Binding a DeoR family transcriptional regulator with a minibinder

The starting design is an 85-residue minibinder set against a DeoR family transcriptional regulator from Oscillospiraceae.

Target sequence: MGPSERRQAIWEYLCSARFDTTKHLADRFGVCERTIRSDLLALACTYPIETSFGPYGGIRVSNWYHPK

Starting design: MKLIFSKKSSLSEFDREFQRQSRRLVKKIYKRSGNKEKTKRLEKHLRTLSDMMYQYFNDDDDDDDDDDIEIDIDETFDKIAENFA

Structure prediction before any mutation:
Amino acid sequence: MGPSERRQAIWEYLCSARFDTTKHLADRFGVCERTIRSDLLALACTYPIETSFGPYGGIRVSNWYHPK
Amino acid sequence: MKLIFSKKSSLSEFDREFQRQSRRLVKKIYKRSGNKEKTKRLEKHLRTLSDMMYQYFNDDDDDDDDDDIEIDIDETFDKIAENFA
Repeated sequence: MGPSERRQAIWEYLCSARFDTTKHLADRFGVCERTIRSDLLALACTYPIETSFGPYGGIRVSNWYHPK
Repeated sequence: MKLIFSKKSSLSEFDREFQRQSRRLVKKIYKRSGNKEKTKRLEKHLRTLSDMMYQYFNDDDDDDDDDDIEIDIDETFDKIAENFA
């Protein structure tokens, strides 16, 4: 699976799950957390995602956004 | 203007243009909708994106390959405008 295809899969998963952590995403997609952060940066250039930091932090699709 | 964000480029030049286009887009969306809530959502997202870019640019713990992300500023703002229109 290439980077573009992985990013699309992450986005589709996040749209369904609404929230996840970089650690869980890394485990789910078989890549390191740095790769997940790069993917999320690319996604944030197109889609409204929100990040939070700290031990309970994670990645959220903005609650006002719903794909068609 | 064709500005690309990458670890090889000048972050200061990209950031300056990013902020300029951010202010322009926020003004455009507010003029179009008059909706302060949509404007706040856009501002928050643009701030988040800026923070993520700075963290990525400053993050150098890995001995990764040369295939770093490249971000075209014009394409980015076109896509964001579509999603916040």

The binder's second helix lies along a target helix, with Leu49, Met52, Met53 and Tyr56 covering a largely nonpolar patch around target Leu41, Ala44 and Cys45. Binder His45 meets target Ala44 and Pro48, while binder Lys44 and Asp59 form salt bridges with target Glu50 and Arg37, respectively. Two loop isoleucines and the binder's third helix add further packing. All structures and outcomes here are model predictions, so experiments might show something different.

Trial 1. Problem: Suppose the binder has isoleucine in place of Leu49 and asparagine in place of Asp62. What happens to binding? Solution: Predicted binding stays put. Isoleucine, a hydrophobic residue of leucine's size, covers the same target Ala44 and Cys45, and loop position 62 has no lasting contact either way. The starting design is kept.

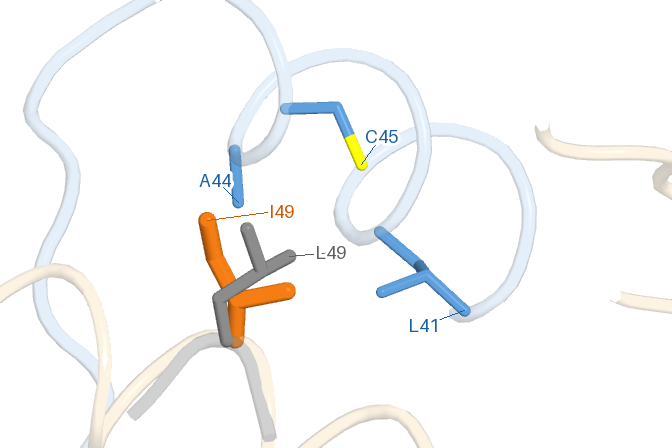
Isoleucine (orange) in place of binder Leu49 (gray), with target Leu41, Ala44 and Cys45 (blue). Here and below, any dashes link polar atoms that lie close in one sampled model; some don't hold up in repeat predictions, and the text doesn't count them.

Trial 2. Problem: Is binding worse or better with glycine in place of Lys8? Solution: Neither; the prediction is unchanged. This binder loop position has no steady hold on the target with or without a side chain. Binder Tyr56 gains packing against target Arg37, but the starting design stays.

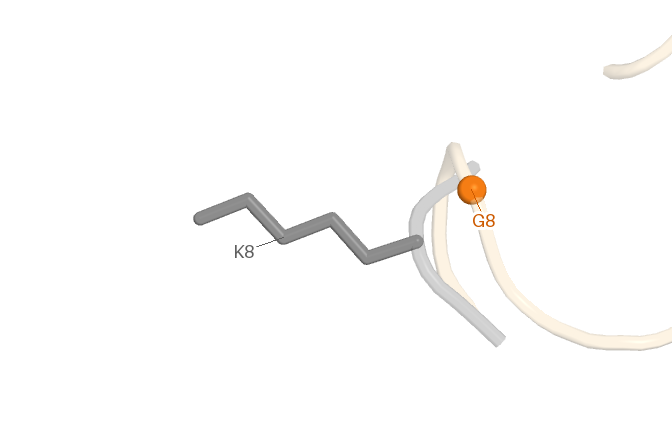
Glycine in place of binder Lys8, with the old binder overlaid on the new pose and no target residue close enough to draw.

Trial 3. Problem: Where does tryptophan in place of His45 stand relative to the best design so far? Solution: Ahead in predicted binding. Histidine touches target Ala44 and Pro48 and hydrogen-bonds to the Ala44 backbone. Tryptophan keeps that bond, adds one to the target's Tyr47 backbone, and lies against target Thr46, Tyr47, Pro48 and Trp64. Its broader ring probably fills this site better, although binder Phe84 loses touch with target Pro48. Trp45 is carried forward.

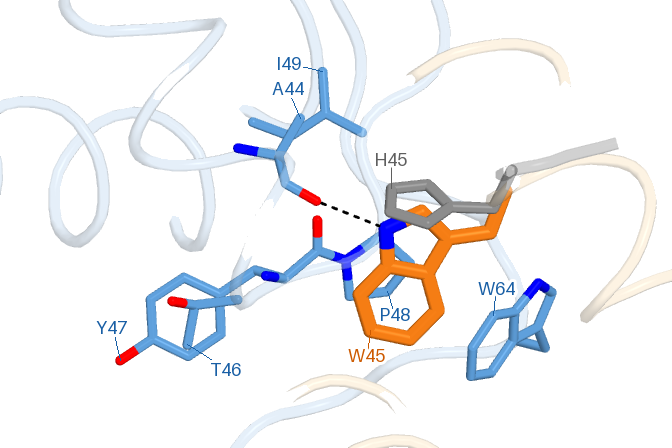
Tryptophan in place of binder His45, with target Ala44, Thr46, Tyr47, Pro48 and Trp64.

Trial 4. Problem: Do phenylalanine in place of Trp45 and threonine in place of Asn83 make the binder less effective? Solution: Yes, it is predicted to be less effective. Phenylalanine touches target Ala44, Tyr47 and Pro48, but loses Thr46, Trp64 and the backbone hydrogen bonds. In the binder's third helix, Thr83 gives up asparagine's bond to the target's Thr46 backbone. Either mutation could be responsible, and neither is kept.

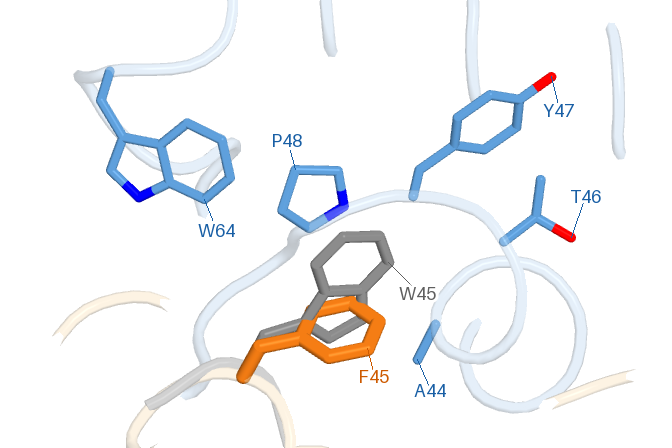
Phenylalanine in place of binder Trp45, with target Ala44, Thr46, Tyr47, Pro48 and Trp64.

Trial 5. Problem: What happens to binding with lysine in place of Trp45? Solution: Predicted binding decreases sharply. Position 45 still hydrogen-bonds to the backbone of target Ala44 and Tyr47, but the ring's packing is gone, suggesting that those bonds alone are not enough. Binder Phe84 also leaves target Trp64, and binder Asp61 loses a salt bridge with target Arg34. Trp45 stays.

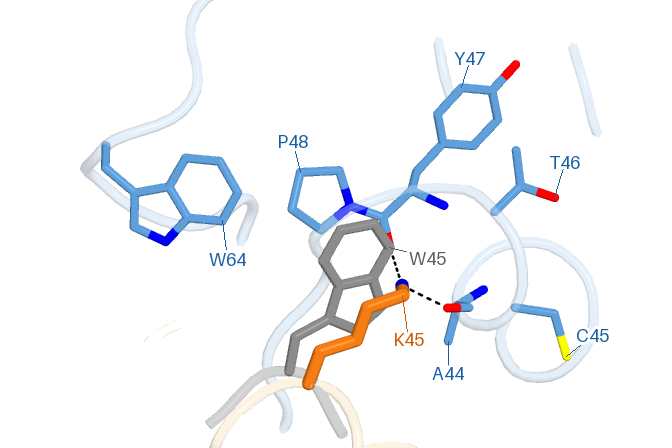
Lysine in place of binder Trp45, with target Ala44 through Pro48 and Trp64.

Trial 6. Problem: Is binding worse or better with methionine in place of Leu49? Solution: Worse, as modelled. Both residues touch target Ala44 and Cys45, but binder Gln55 now loses target Phe53, and binder Asp61 loses its bridge to target Arg34. The longer, more flexible chain may fit less well than branched leucine or isoleucine. Leu49 stays.

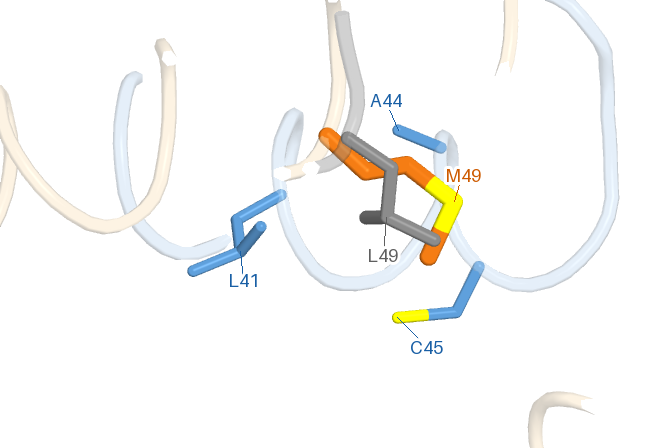
Methionine in place of binder Leu49, with target Leu41, Ala44 and Cys45.

Trial 7. Problem: Where does the binder stand with asparagine in place of Thr48, glutamate in place of Asp62 and valine in place of Ile69? Solution: Level with the best design so far in predicted binding. Position 48, in the second helix, still rests on target Glu50. In the loop, the smaller Val69 keeps target Leu41 and trades Ala42 for Ser38. Position 62 stops grazing target Arg34, and binder Asp61 loses its bridge to that arginine. Nothing is carried forward.

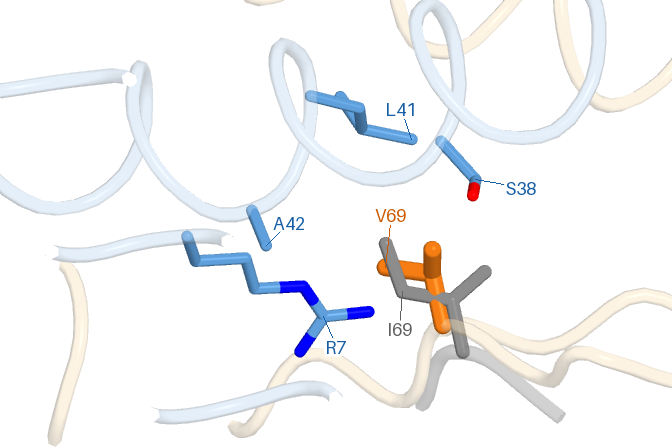
Valine in place of binder Ile69, with target Arg7, Ser38, Leu41 and Ala42.

Trial 8. Problem: Do just asparagine in place of Thr48 and valine in place of Ile69 make the binder less effective? Solution: No, it is computed to be equally effective. Both make the same contacts as in trial 7, while binder Asp61 keeps its bridge to target Arg34. The matching outcomes suggest that this bridge matters little. Neither mutation is kept.

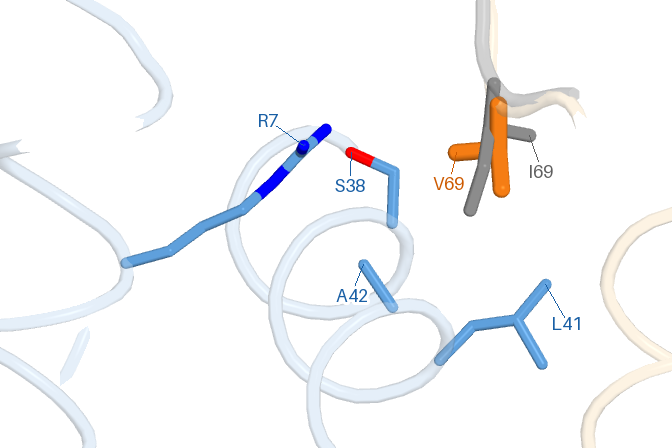
Valine in place of binder Ile69, beside target Arg7, Ser38, Leu41 and Ala42.

Trial 9. Problem: Suppose the binder has arginine in place of Lys44 and glutamate in place of Asp63. What happens to binding? Solution: Predicted binding holds steady. In the best design so far, Lys44 only rests against target Glu50; arginine adds a salt bridge to it. Binder Glu63 just brushes target Arg34, where aspartate has no lasting contact. The pair is not adopted.

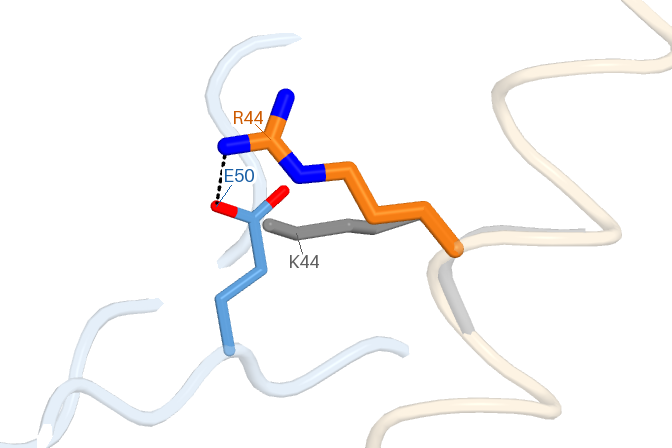
Arginine in place of binder Lys44, with target Glu50.

Trial 10. Problem: Is binding worse or better with alanine in place of Leu42, arginine in place of Lys44 and asparagine in place of Thr48? Solution: Better, by prediction. All three sit in the binder's second helix. Arg44 again pairs with target Glu50, Asn48 rests on it, and position 42 has no steady target contact before or after. Arg44 and Asn48 each appear in earlier level trials, so Ala42 or the combination may be responsible; the contacts cannot say which. All three are carried forward.

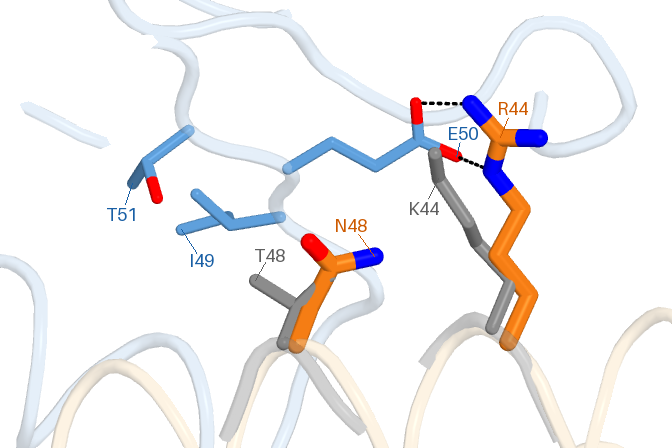
Asparagine in place of binder Thr48 and arginine in place of Lys44, with target Ile49, Glu50 and Thr51.

Trial 11. Problem: Where does the binder stand with histidine in place of Tyr56 and asparagine in place of both Asp65 and Asp68? Solution: Level with the best design so far, as modelled. Histidine keeps a ring against target Ser38 and Leu41 and adds a hydrogen bond to Ser38. In the loop, neutral Asn65 gives up a salt bridge with target Arg34, and position 68 stays unengaged. Gains and losses may cancel or simply be small. None is kept.

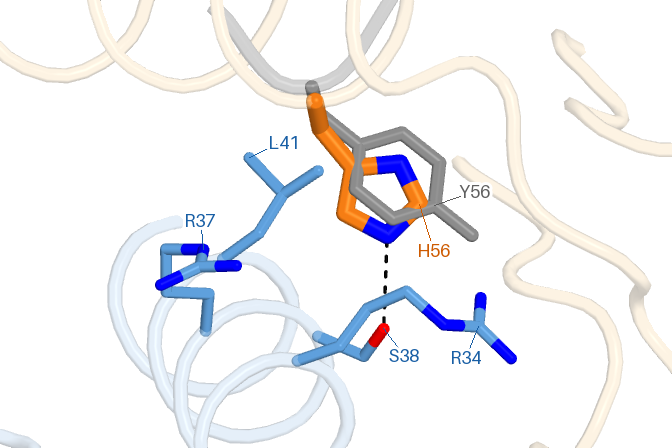
Histidine in place of binder Tyr56, with target Arg34, Arg37, Ser38 and Leu41.

Trial 12. Problem: Do tyrosine in place of Arg44, valine in place of Met53 and tryptophan in place of Ile80 make the binder less effective? Solution: Yes, far less effective in the prediction. Tyr44 loses target Glu50, while Val53 still touches target Leu41. In the third helix, bulky Trp80 reaches target Trp64, where isoleucine only grazes target Cys45. The binder shifts, and its Trp45 loses target Thr46 and the bond to the Tyr47 backbone. Crowding and the lost charge pair are both plausible causes. All three are dropped.

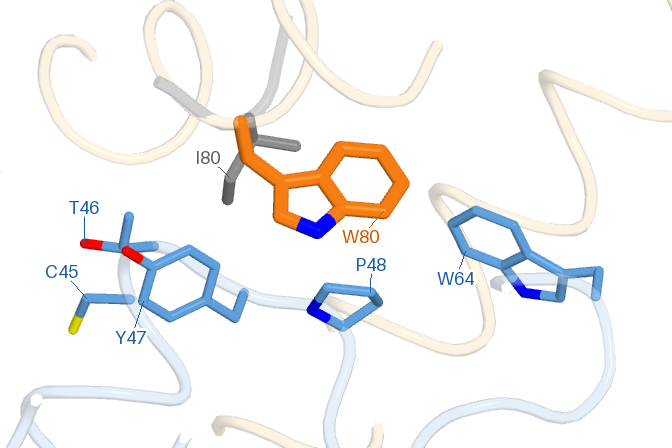
Tryptophan in place of binder Ile80, with target Cys45 through Pro48 and Trp64.

Trial 13. Problem: What happens to binding with leucine in place of Asp67? Solution: Computed binding stays put. This loop position, previously unengaged, now leans on target Thr35 and hydrogen-bonds through its own backbone to target Ser38. Contacts from a presumably flexible loop may be worth little. Asp67 stays.

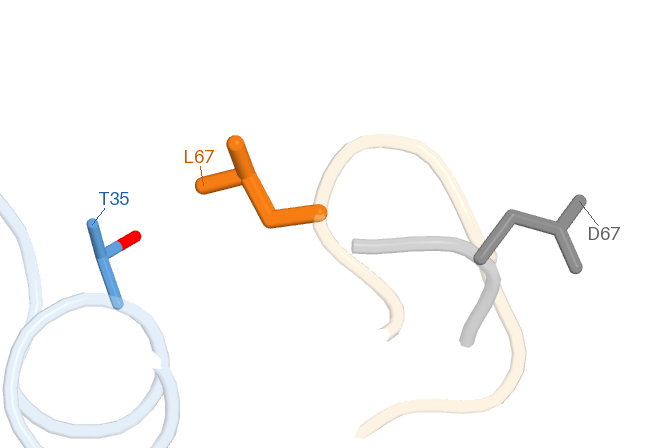
Leucine in place of binder Asp67 near target Thr35, with the old binder overlaid on the new pose.

Trial 14. Problem: Is binding worse or better with leucine in place of Phe5 and arginine in place of Asp65? Solution: Predicted binding is better. Neither new loop residue holds the target, so Phe5's faint touch on target Leu41 and Asp65's salt bridge with target Arg34 both disappear. Binder Tyr56 gains packing against target Arg37, but the contacts do not clearly explain the improvement. Both mutations are carried forward.

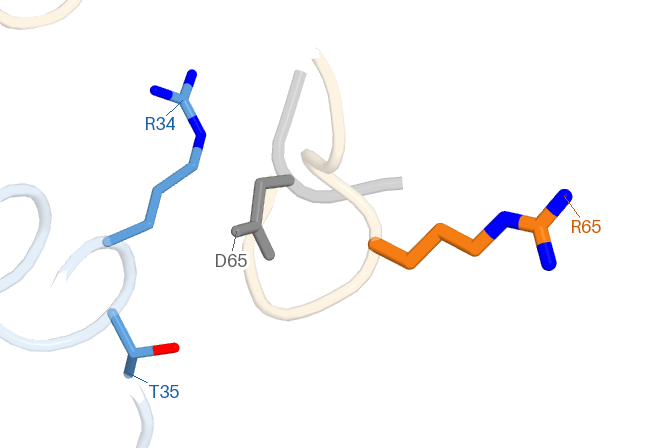
Arginine in place of binder Asp65, with target Arg34 and Thr35.

Trial 15. Problem: Where does arginine in place of Lys79 stand relative to the best design so far? Solution: Level in predicted binding. Either long, positive side chain reaches from the third helix to target Thr46. A new salt bridge between binder Asp67 and target Arg6 brings no evident benefit. Lys79 stays.

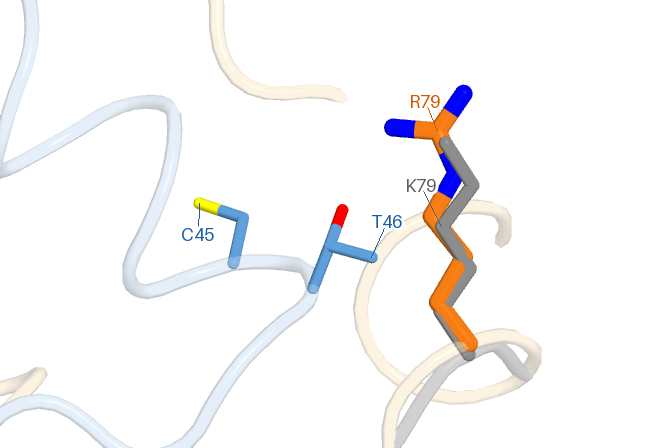
Arginine in place of binder Lys79, with target Cys45 and Thr46.

Trial 16. Problem: Do aspartate in place of Gln19, glutamate in place of Asp63 and leucine in place of Asp67 make the binder less effective? Solution: Yes, modelled binding is weaker. Position 63 loses its backbone's hydrogen bond to target Arg34, although binder Asp62 gains a salt bridge there and Leu67 meets target Thr35. Position 19 has no steady target contact, but aspartate could unsettle the binder's first helix. The cause is not isolated, and none is kept.

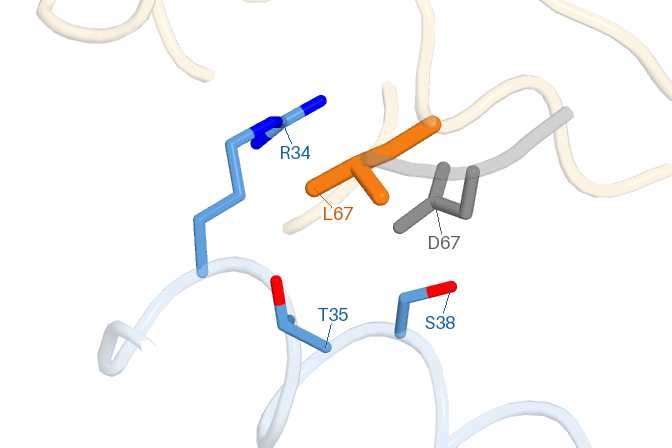
Leucine in place of binder Asp67, with target Arg34, Thr35 and Ser38.

Trial 17. Problem: Suppose the binder has phenylalanine in place of Tyr56 and leucine in place of Asp67. What happens to binding? Solution: Predicted binding is about the same. Phenylalanine loses tyrosine's hydrogen bonds and packing with target Arg34 but still covers target Arg37, Ser38 and Leu41, while binder Leu67 settles against Arg34. The ring seems to matter more than its hydroxyl. Neither mutation is kept.

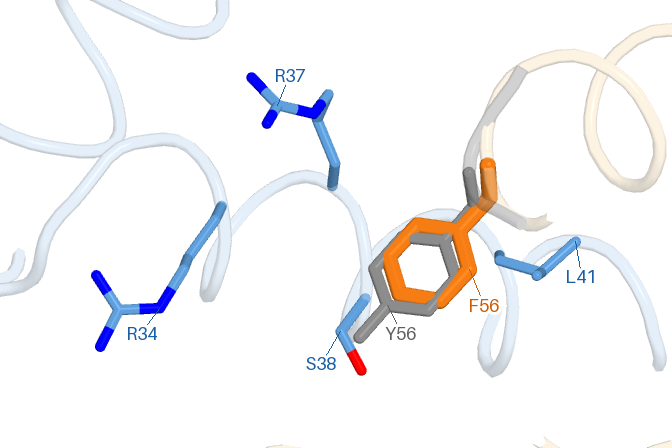
Phenylalanine in place of binder Tyr56, with target Arg34, Arg37, Ser38 and Leu41.

The best design overall comes from trial 14 and carries Leu5, Ala42, Arg44, Trp45, Asn48 and Arg65. Its predicted binding is far better than the starting design's, and its interface is modelled with confidence.

Final design: MKLILSKKSSLSEFDREFQRQSRRLVKKIYKRSGNKEKTKRAERWLRNLSDMMYQYFNDDDDDDRDDDIEIDIDETFDKIAENFA

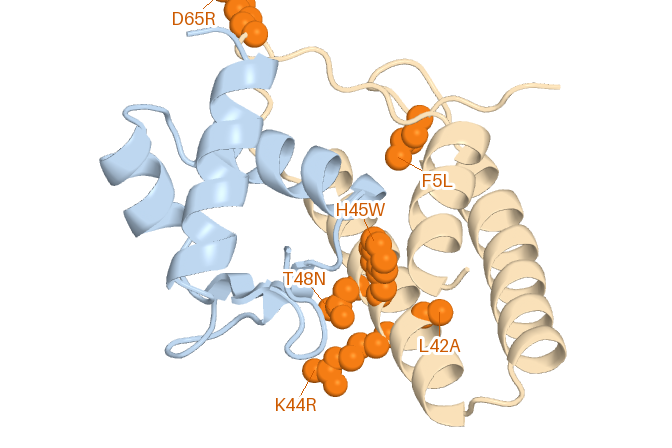
The final complex, with the target pale blue, the binder pale orange and side chains that differ from the start as orange spheres.

Against this target, the predictions most clearly favor tryptophan at binder position 45, spread over target Thr46, Tyr47, Pro48 and Trp64. The target's Leu41, Ala44 and Cys45 patch takes hydrophobic side chains from binder positions 49, 52, 69 and 71, with leucine or isoleucine preferred at 49. Tyrosine, histidine and phenylalanine all appear acceptable at binder position 56. Binder Arg44 and Asn48, facing target Glu50, are favored as a set with Ala42, and Leu5 and Arg65 as a pair.

The predictions disfavor lysine at binder position 45 and methionine at 49. They also disfavor Phe45 with Thr83, Tyr44 with Val53 and Trp80, and Asp19 with Glu63 and Leu67. Extra salt bridges or contacts from the binder's acidic loop are no reliable route to better predicted binding.